A glutamate near the end of a target helix is the most distinctive residue of this site: in the starting model, the first light-chain CDR clusters around it and a heavy-chain proline rests against it. The target is a nucleoside deaminase from Halobacteria, possibly one domain of it, and the binder is an antibody Fv. The structures and binding effects described here, however plausible, are predictions and not measurements.

Target: MAAPNFDEFDHDAHMRETFELAREATARGDKPFGTVLVRDDTVIMSDSNRESTEDDIRRHPELHLAYRACREYDADERAAMVMYTSTEPCPMCAGGMATAGFGRVAYSVGSDEIAAFTGSEPTVRCAEILDGVSDVVGPLLNEEGRQVHQEYGW

Starting design: VH: EVQLLESGGGVVQPGGSLRLSCAASGFTFSVRPMNWVRQAPGRGLEWVSAIYAGGKKIYYADSVKGRFTISRDNSKNTLYLQMNSLRAEDTAVYYCAKEFVIYDSEIPNSNSFYWGQGTLVTVSS VL: DIVMTQSPLSLPVTPGEPASISCRSSQSLRYSKRHSALDWYLQKPGQSPQLLIYLASNRFSGVPDRFSGSGSGTDFTLKISRVEAEDVGVYYCMQGLETPRTFGQGTRLEIK

The two are predicted to dock like this:
Amino acid sequence: MAAPNFDEFDHDAHMRETFELAREATARGDKPFGTVLVRDDTVIMSDSNRESTEDDIRRHPELHLAYRACREYDADERAAMVMYTSTEPCPMCAGGMATAGFGRVAYSVGSDEIAAFTGSEPTVRCAEILDGVSDVVGPLLNEEGRQVHQEYGW
Amino acid sequence: EVQLLESGGGVVQPGGSLRLSCAASGFTFSVRPMNWVRQAPGRGLEWVSAIYAGGKKIYYADSVKGRFTISRDNSKNTLYLQMNSLRAEDTAVYYCAKEFVIYDSEIPNSNSFYWGQGTLVTVSS
Amino acid sequence: DIVMTQSPLSLPVTPGEPASISCRSSQSLRYSKRHSALDWYLQKPGQSPQLLIYLASNRFSGVPDRFSGSGSGTDFTLKISRVEAEDVGVYYCMQGLETPRTFGQGTRLEIK
Repeated sequence: MAAPNFDEFDHDAHMRETFELAREATARGDKPFGTVLVRDDTVIMSDSNRESTEDDIRRHPELHLAYRACREYDADERAAMVMYTSTEPCPMCAGGMATAGFGRVAYSVGSDEIAAFTGSEPTVRCAEILDGVSDVVGPLLNEEGRQVHQEYGW
Repeated sequence: EVQLLESGGGVVQPGGSLRLSCAASGFTFSVRPMNWVRQAPGRGLEWVSAIYAGGKKIYYADSVKGRFTISRDNSKNTLYLQMNSLRAEDTAVYYCAKEFVIYDSEIPNSNSFYWGQGTLVTVSS
Repeated sequence: DIVMTQSPLSLPVTPGEPASISCRSSQSLRYSKRHSALDWYLQKPGQSPQLLIYLASNRFSGVPDRFSGSGSGTDFTLKISRVEAEDVGVYYCMQGLETPRTFGQGTRLEIK
């Protein structure tokens, strides 16, 4: 069985969908974070941040989709998936994603940029946590992703 | 509210051409795959063509390859179907269909169709 | 291409009685461990198709609970527990697993 060719996926379209999910989250009263999980260039799961409206620190979309993917798909199937996320996963989410074993993780806005928006200190980068597990790509569509955070107004 | 409004149908002679349009609103068009599906009078549904969001992946039914061209203009939220070398068997109502997501925290996203109203194409001499 | 086969193609029903429509695919429609990529659509007279059931067994919003879908893999069933006059039309199954999307031939449901 040939490995999936992730480079043939429509990366820009999938990342733009994460921006729409992020805007849906802010309209609901949550933080501007959106994530999609893609197999064979098809979005098979999506989520947005619900931490505030569900009062649950675990409702980061990356972590939630990692949990759901482990429930719904075998390890070989998850290795054939790309996660697109509007913002670089935090260490909590990256740990869950390392367990899920996605083939690639693509983000738009890095945690260093989020730290600047929020006035906080940068955390460990997700590529360090996912090293040897997932191919980490970013930033993608960085200016578009930054615009979502500017609209939110941290 | 999602709306898909097809236009451009009409009567044309065999060998002729028509261009169908589908004006989309109520969703983010640029991130959704789009499809054309047709239905000959009194007949079943036949998938015709699909175009992915970025316009890179395009697929056609064998019956229309080389004659029909699907395209999209994401800045205008519009899907097109250029139909050339039309034949009598192309007579049908042509539906614009978007793939849509039904969010549920417990099940995967669907790849279901949301259908427009359709536009009639009649190919006759 | 995945071939979708429906039976019966014509289904006359007395109002208030149950109806059952079968759909079979030429290959598995497995989407995930627990879901198959099979939709059911109803096309009422003069209308475009409308979604009833997605992922084999999930009712779309607003669809009455007398409609239910079941099955997995290659064999699927749509049931109507008590047929009403408004249920008249043509029912199609569609596989949503891959391109090209393919449809069953349709089942025309009519009141006797």

Binder residues carry the prefix H: or L: for the heavy or light chain, and target residues have none. Numbering is sequential along each chain.

The central glutamate is E72. Beside it, CDR-H3 runs along the I44–S46 strand and reaches R68 and R71, while CDR-H1 meets the helix bearing E17 and E20, and CDR-H2 meets the loop residues D10 and D41. Each round is compared with the working design, the best so far.

Round 1 tests H:V101A in CDR-H3, where the valine only grazes E17 and S46. The variant scores about level with the start and is not kept. Alanine makes no lasting contact, though H:R32 gains a salt bridge to E20. The valine apparently contributes little.

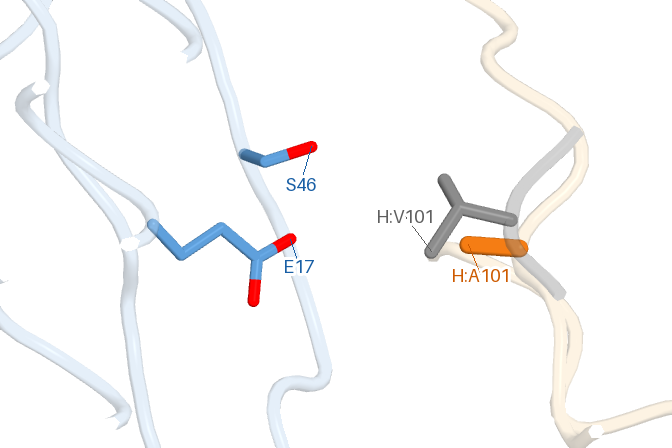
H:V101A near E17 and S46, with the old side chain in gray, the new one in orange and target residues in blue. Only one of the repeated predictions is pictured each time, with dashes for its possible hydrogen bonds; the description keeps to bonds found in a majority of the models.

Round 2 replaces the same lightly engaged valine with a large aromatic residue, H:V101Y. The change is expected to enhance affinity and enters the working design. The tyrosine hydrogen-bonds to E17, and H:Y103 gains packing against D47. A longer side chain with a polar tip probably bridges a gap that valine and alanine leave open.

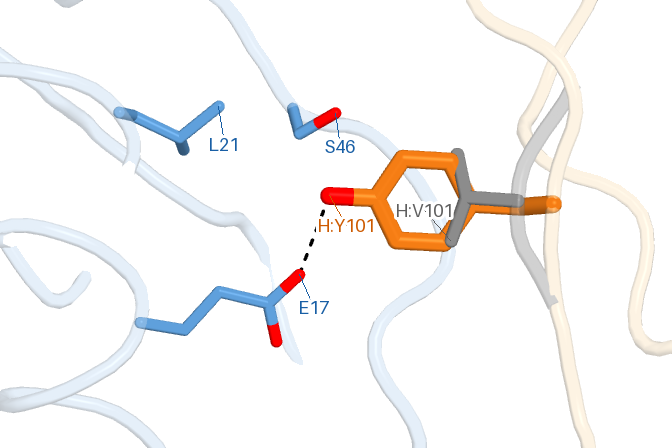
H:V101Y with target residues E17, L21 and S46.

In round 3, H:N111G removes a CDR-H3 side chain that just brushes T42 and V43. Predicted affinity falls sharply. Glycine has no stable contact, H:Y101 loses its bond to E17, and H:Y103 stops packing on D47 and R50. New bonds from H:N109 and L:K33 to the target backbone do not compensate. The asparagine may support the loop's shape, which flexible glycine would loosen.

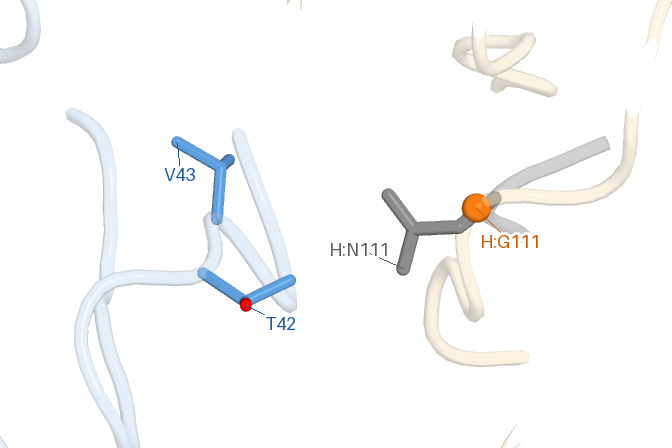
H:N111G beside T42 and V43.

Round 4 reverses a charge in CDR-L1 with L:K33E. The lysine forms a backbone hydrogen bond with E72, lies against E72, Y73 and D74, and makes a salt bridge to D74. The variant scores below the working design. Glutamate retains the E72 contacts but loses those to Y73 and D74, and its negative charge is probably unwelcome on this acidic patch.

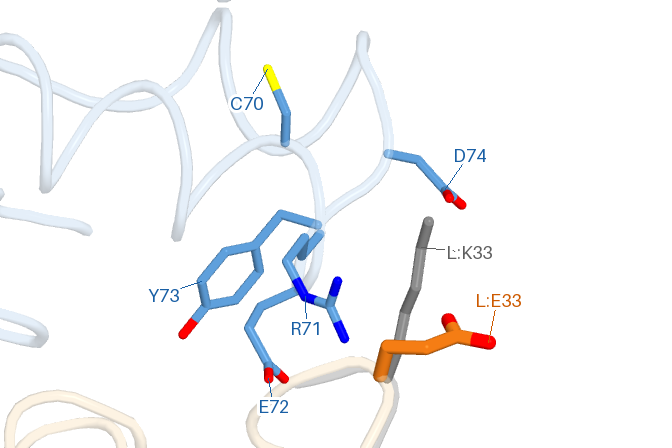
L:K33E along the target segment from C70 to D74.

Round 5 makes L:Y31K in the same loop, where the tyrosine packs on I44 and has a backbone hydrogen bond with R39. This is expected to reduce affinity. Lysine keeps neither contact and merely skims Y73, while the salt bridge from L:R30 to E77 disappears. A flexible, positive side chain seems a poor substitute for a ring near I44 and R39.

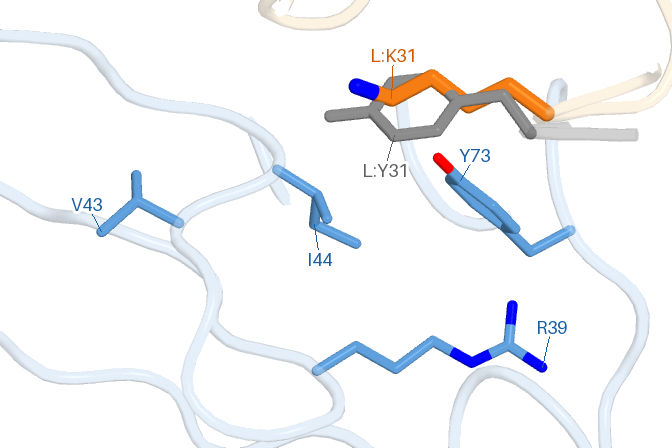
L:Y31K with R39, V43, I44 and Y73.

Round 6 introduces H:G54R in CDR-H2, at a glycine whose backbone hydrogen-bonds to D10. The result scores far below the working design. No reliable binding pose emerges, so contacts cannot explain the loss. The loop may lack room for arginine or need a backbone conformation that glycine permits.

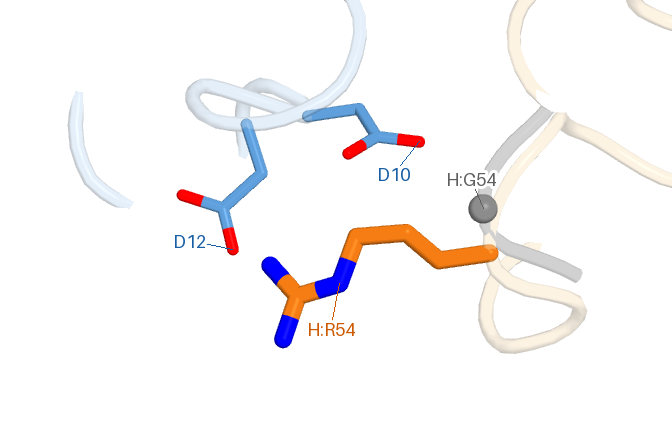
H:G54R near D10 and D12.

In round 7, H:Y101E replaces the tyrosine bonded to E17. A large reduction in affinity is expected. Glutamate finds no lasting partner, and the packing of H:Y103 on R50 and of H:P108 on M45 is lost. Since alanine was tolerated here, repulsion from E17 is a likelier cause than the missing ring alone.

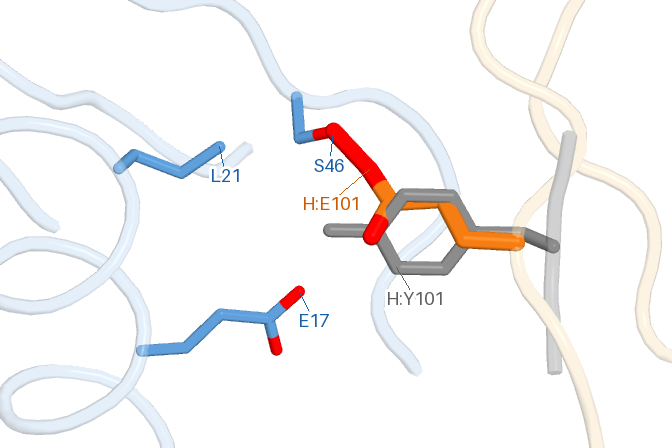
H:Y101E with E17, L21 and S46.

Round 8 tests H:P108F at the CDR-H3 proline that rests on M45 and E72. It scores well below the working design, by a large margin. Phenylalanine keeps both contacts and adds Y73, but H:Y103 loses its hold on D47 and R50. Added bulk, or the loss of proline's rigidity, probably shifts the rest of the loop.

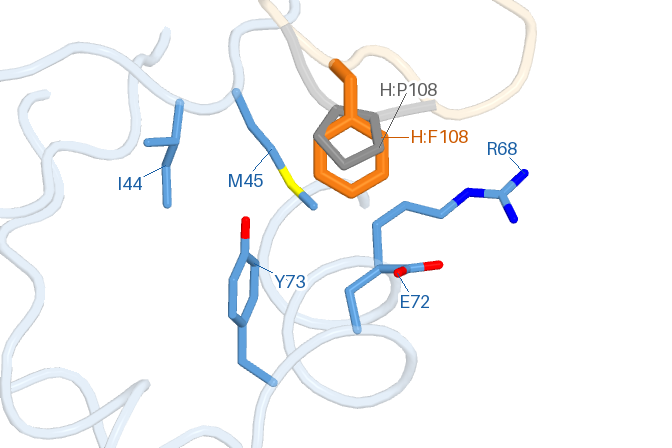
H:P108F among I44, M45, R68, E72 and Y73.

Round 9 makes L:Y31E, again replacing the tyrosine that meets I44 and R39. The change is expected to reduce affinity. Glutamate preserves the backbone bond, forms a salt bridge with R39 and hydrogen-bonds to Y73, yet it no longer packs on I44, and H:V31 loses its packing on E17. As with lysine, a charged side chain appears unable to replace the ring.

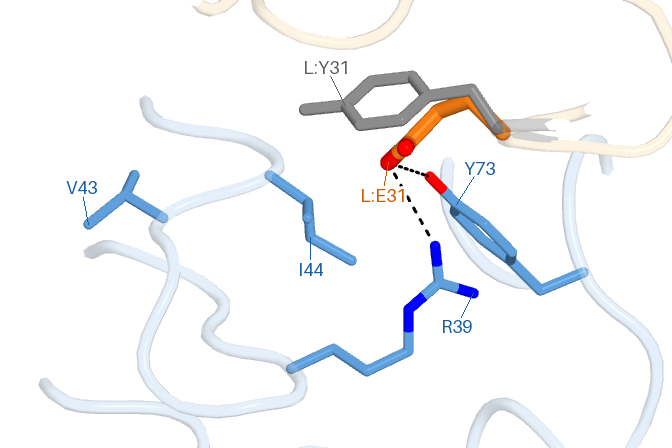
L:Y31E with R39, V43, I44 and Y73.

Round 10 combines H:V31E and H:Y103N. The CDR-H1 valine packs on R16 and E17, while the CDR-H3 tyrosine hydrogen-bonds to D47 and lies against D47 and R50. The pair scores far below the working design, and its pose is too uncertain to interpret. An acid beside E17 and the loss of the ring are both plausible causes, but they cannot be separated.

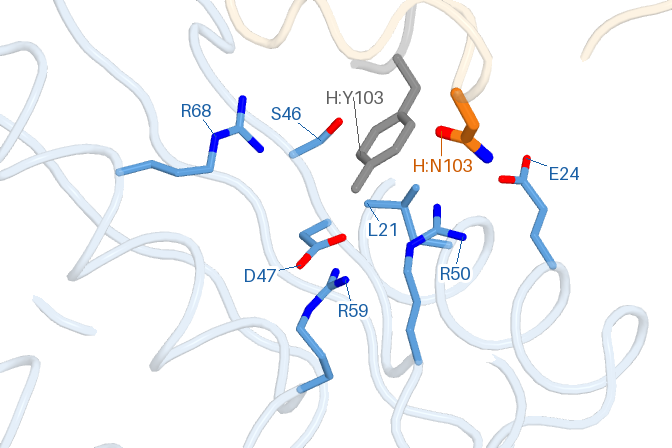
H:Y103N, laid onto the earlier design's pose, with nearby target residues including D47, R50 and R59.

In round 11, L:Y31H puts a smaller ring in place of the tyrosine contacting I44 and R39. The variant scores above the working design and replaces it. Histidine keeps the backbone bond and the I44 packing, adds hydrogen bonds to R39 and Y73, and also packs on Y73. Unlike lysine or glutamate, it offers both a flat face and polar atoms, which likely explains the gain.

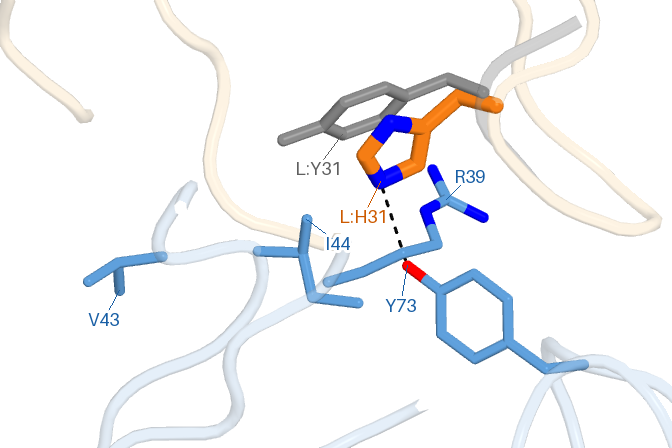
L:Y31H with R39, V43, I44 and Y73.

Round 12 enlarges the valine lying against R16 and E17 with H:V31W. Affinity is expected to drop. Tryptophan spreads over A13, R16, E17 and E20, and H:Y101 now packs on V43. However, H:T28 loses its bond to E20, and H:Y103 loses packing on D47 and a bond to R59. The large ring seems to win surface at its neighbors' expense.

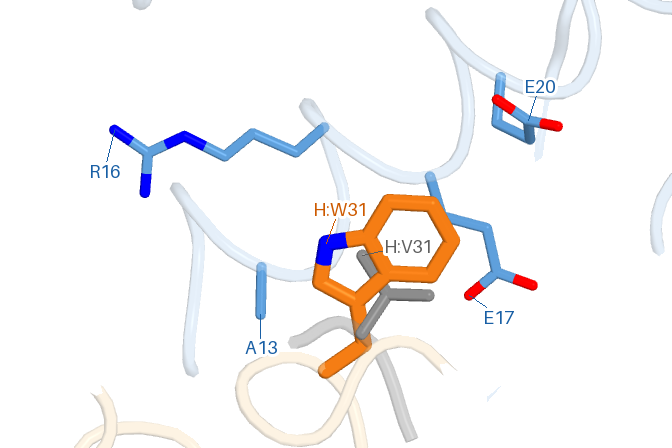
H:V31W against A13, R16, E17 and E20.

Round 13 pairs H:Y103Q with L:H31E. The tyrosine hydrogen-bonds to D47, R50 and R59 and packs on D47 and R50, while the histidine engages R39, I44 and Y73. Together the changes are expected to reduce affinity greatly. Glutamine makes only glancing contacts, and glutamate pairs with R39 but gives up I44 and Y73. Both lost rings may matter, although their shares are unknown.

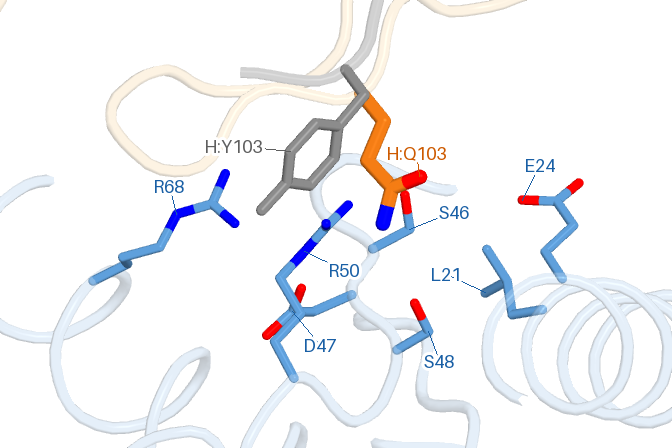
H:Y103Q with surrounding target residues including D47, S48 and R50.

Round 14 makes H:K57R and H:P108A. The CDR-H2 lysine packs and forms a salt bridge with D41, and the proline sits on M45 and E72. This variant scores far below the working design. Arginine retains the D41 contacts and adds a bond to the D40 backbone, whereas alanine loses the proline's packing. That points toward the proline, consistent with round 8, though neither change is tested alone.

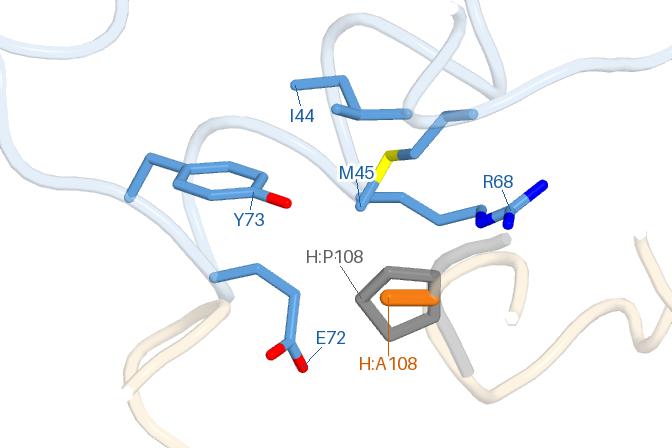
H:P108A among I44, M45, R68, E72 and Y73.

Round 15 tests L:R34W in CDR-L1, where the arginine forms a salt bridge with E72 but lies close to the similarly charged R71. Expected affinity is essentially unchanged, and the arginine stays. Tryptophan packs on R71 and E72 and hydrogen-bonds to the R71 backbone, while H:S105 gains a backbone bond with H64. These contacts and the relief of repulsion may just offset the lost salt bridge.

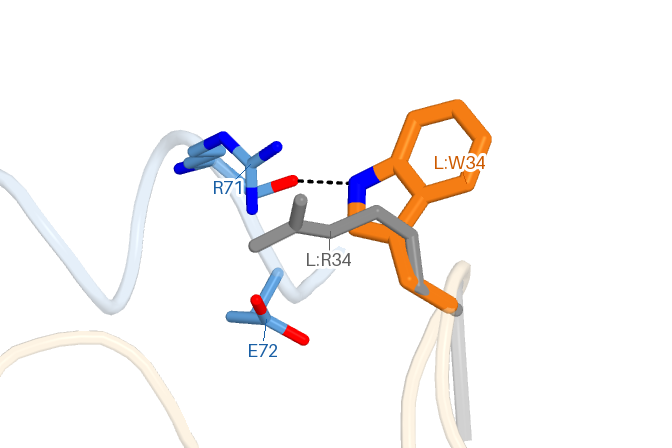
L:R34W beside R71 and E72.

Round 16 combines H:Y52K with L:F60A. The CDR-H2 tyrosine packs on D41, and the CDR-L2 phenylalanine has no lasting target contact. The pair is expected to enhance affinity and is carried forward. Lysine hydrogen-bonds to T42, alanine stays clear of the target, and H:S105 gains a backbone bond with H64, while H:Y101 loses its bond to E17. A positive charge may suit the acidic surroundings of D41, but neither change can be credited individually.

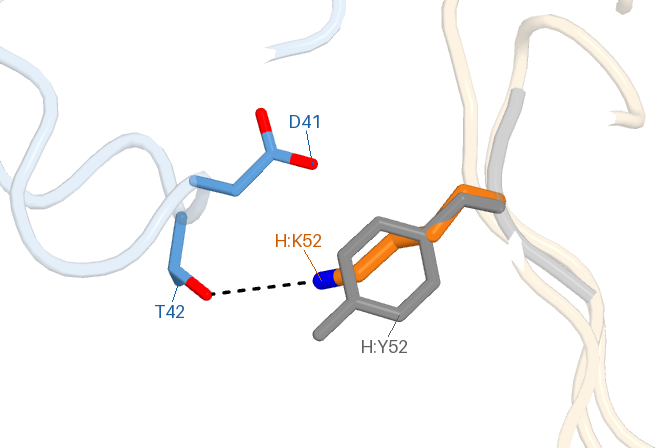
H:Y52K near D41 and T42.

The design from round 16 is the best overall. It carries H:V101Y, H:Y52K, L:Y31H and L:F60A, scores far above the start and has a confidently modelled interface. Here H:Y101 packs on and hydrogen-bonds to S46, suggesting that its reach matters more than any one partner.

Final design: VH: EVQLLESGGGVVQPGGSLRLSCAASGFTFSVRPMNWVRQAPGRGLEWVSAIKAGGKKIYYADSVKGRFTISRDNSKNTLYLQMNSLRAEDTAVYYCAKEFYIYDSEIPNSNSFYWGQGTLVTVSS VL: DIVMTQSPLSLPVTPGEPASISCRSSQSLRHSKRHSALDWYLQKPGQSPQLLIYLASNRASGVPDRFSGSGSGTDFTLKISRVEAEDVGVYYCMQGLETPRTFGQGTRLEIK

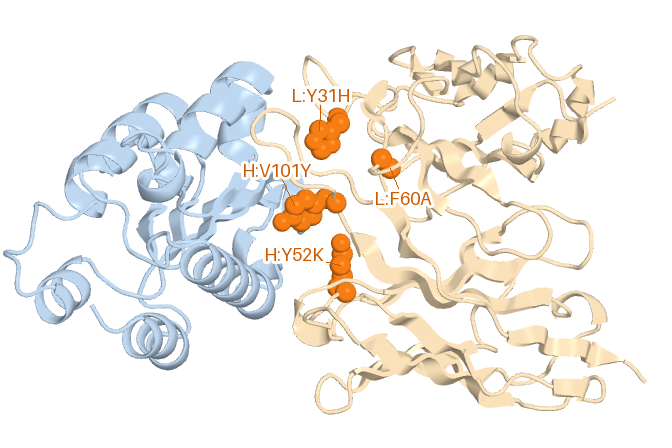
The final complex, with the target in pale blue, the binder in pale orange and side chains that differ from the start as orange spheres.

For this target, the predictions favor an undisturbed CDR-H3 laid along the I44–S46 strand. That means an uncharged, polar aromatic residue at H:101, tyrosine at H:103 facing D47, R50 and R59, proline at H:108 over M45 and E72, and asparagine retained at H:111. In CDR-L1, they favor histidine at L:31 among R39, I44 and Y73, and lysine at L:33 beside D74, while L:34 accepts arginine or tryptophan. The other heavy-chain loops fare best with compact valine at H:31, glycine at H:54 and lysines near D41, although H:K52 is supported only together with L:F60A. The predictions disfavor acids facing E17 or D74, charged replacements for the ring at L:31, and bulky side chains at H:31, H:54 or H:108, where any added contact can cost more elsewhere in the interface.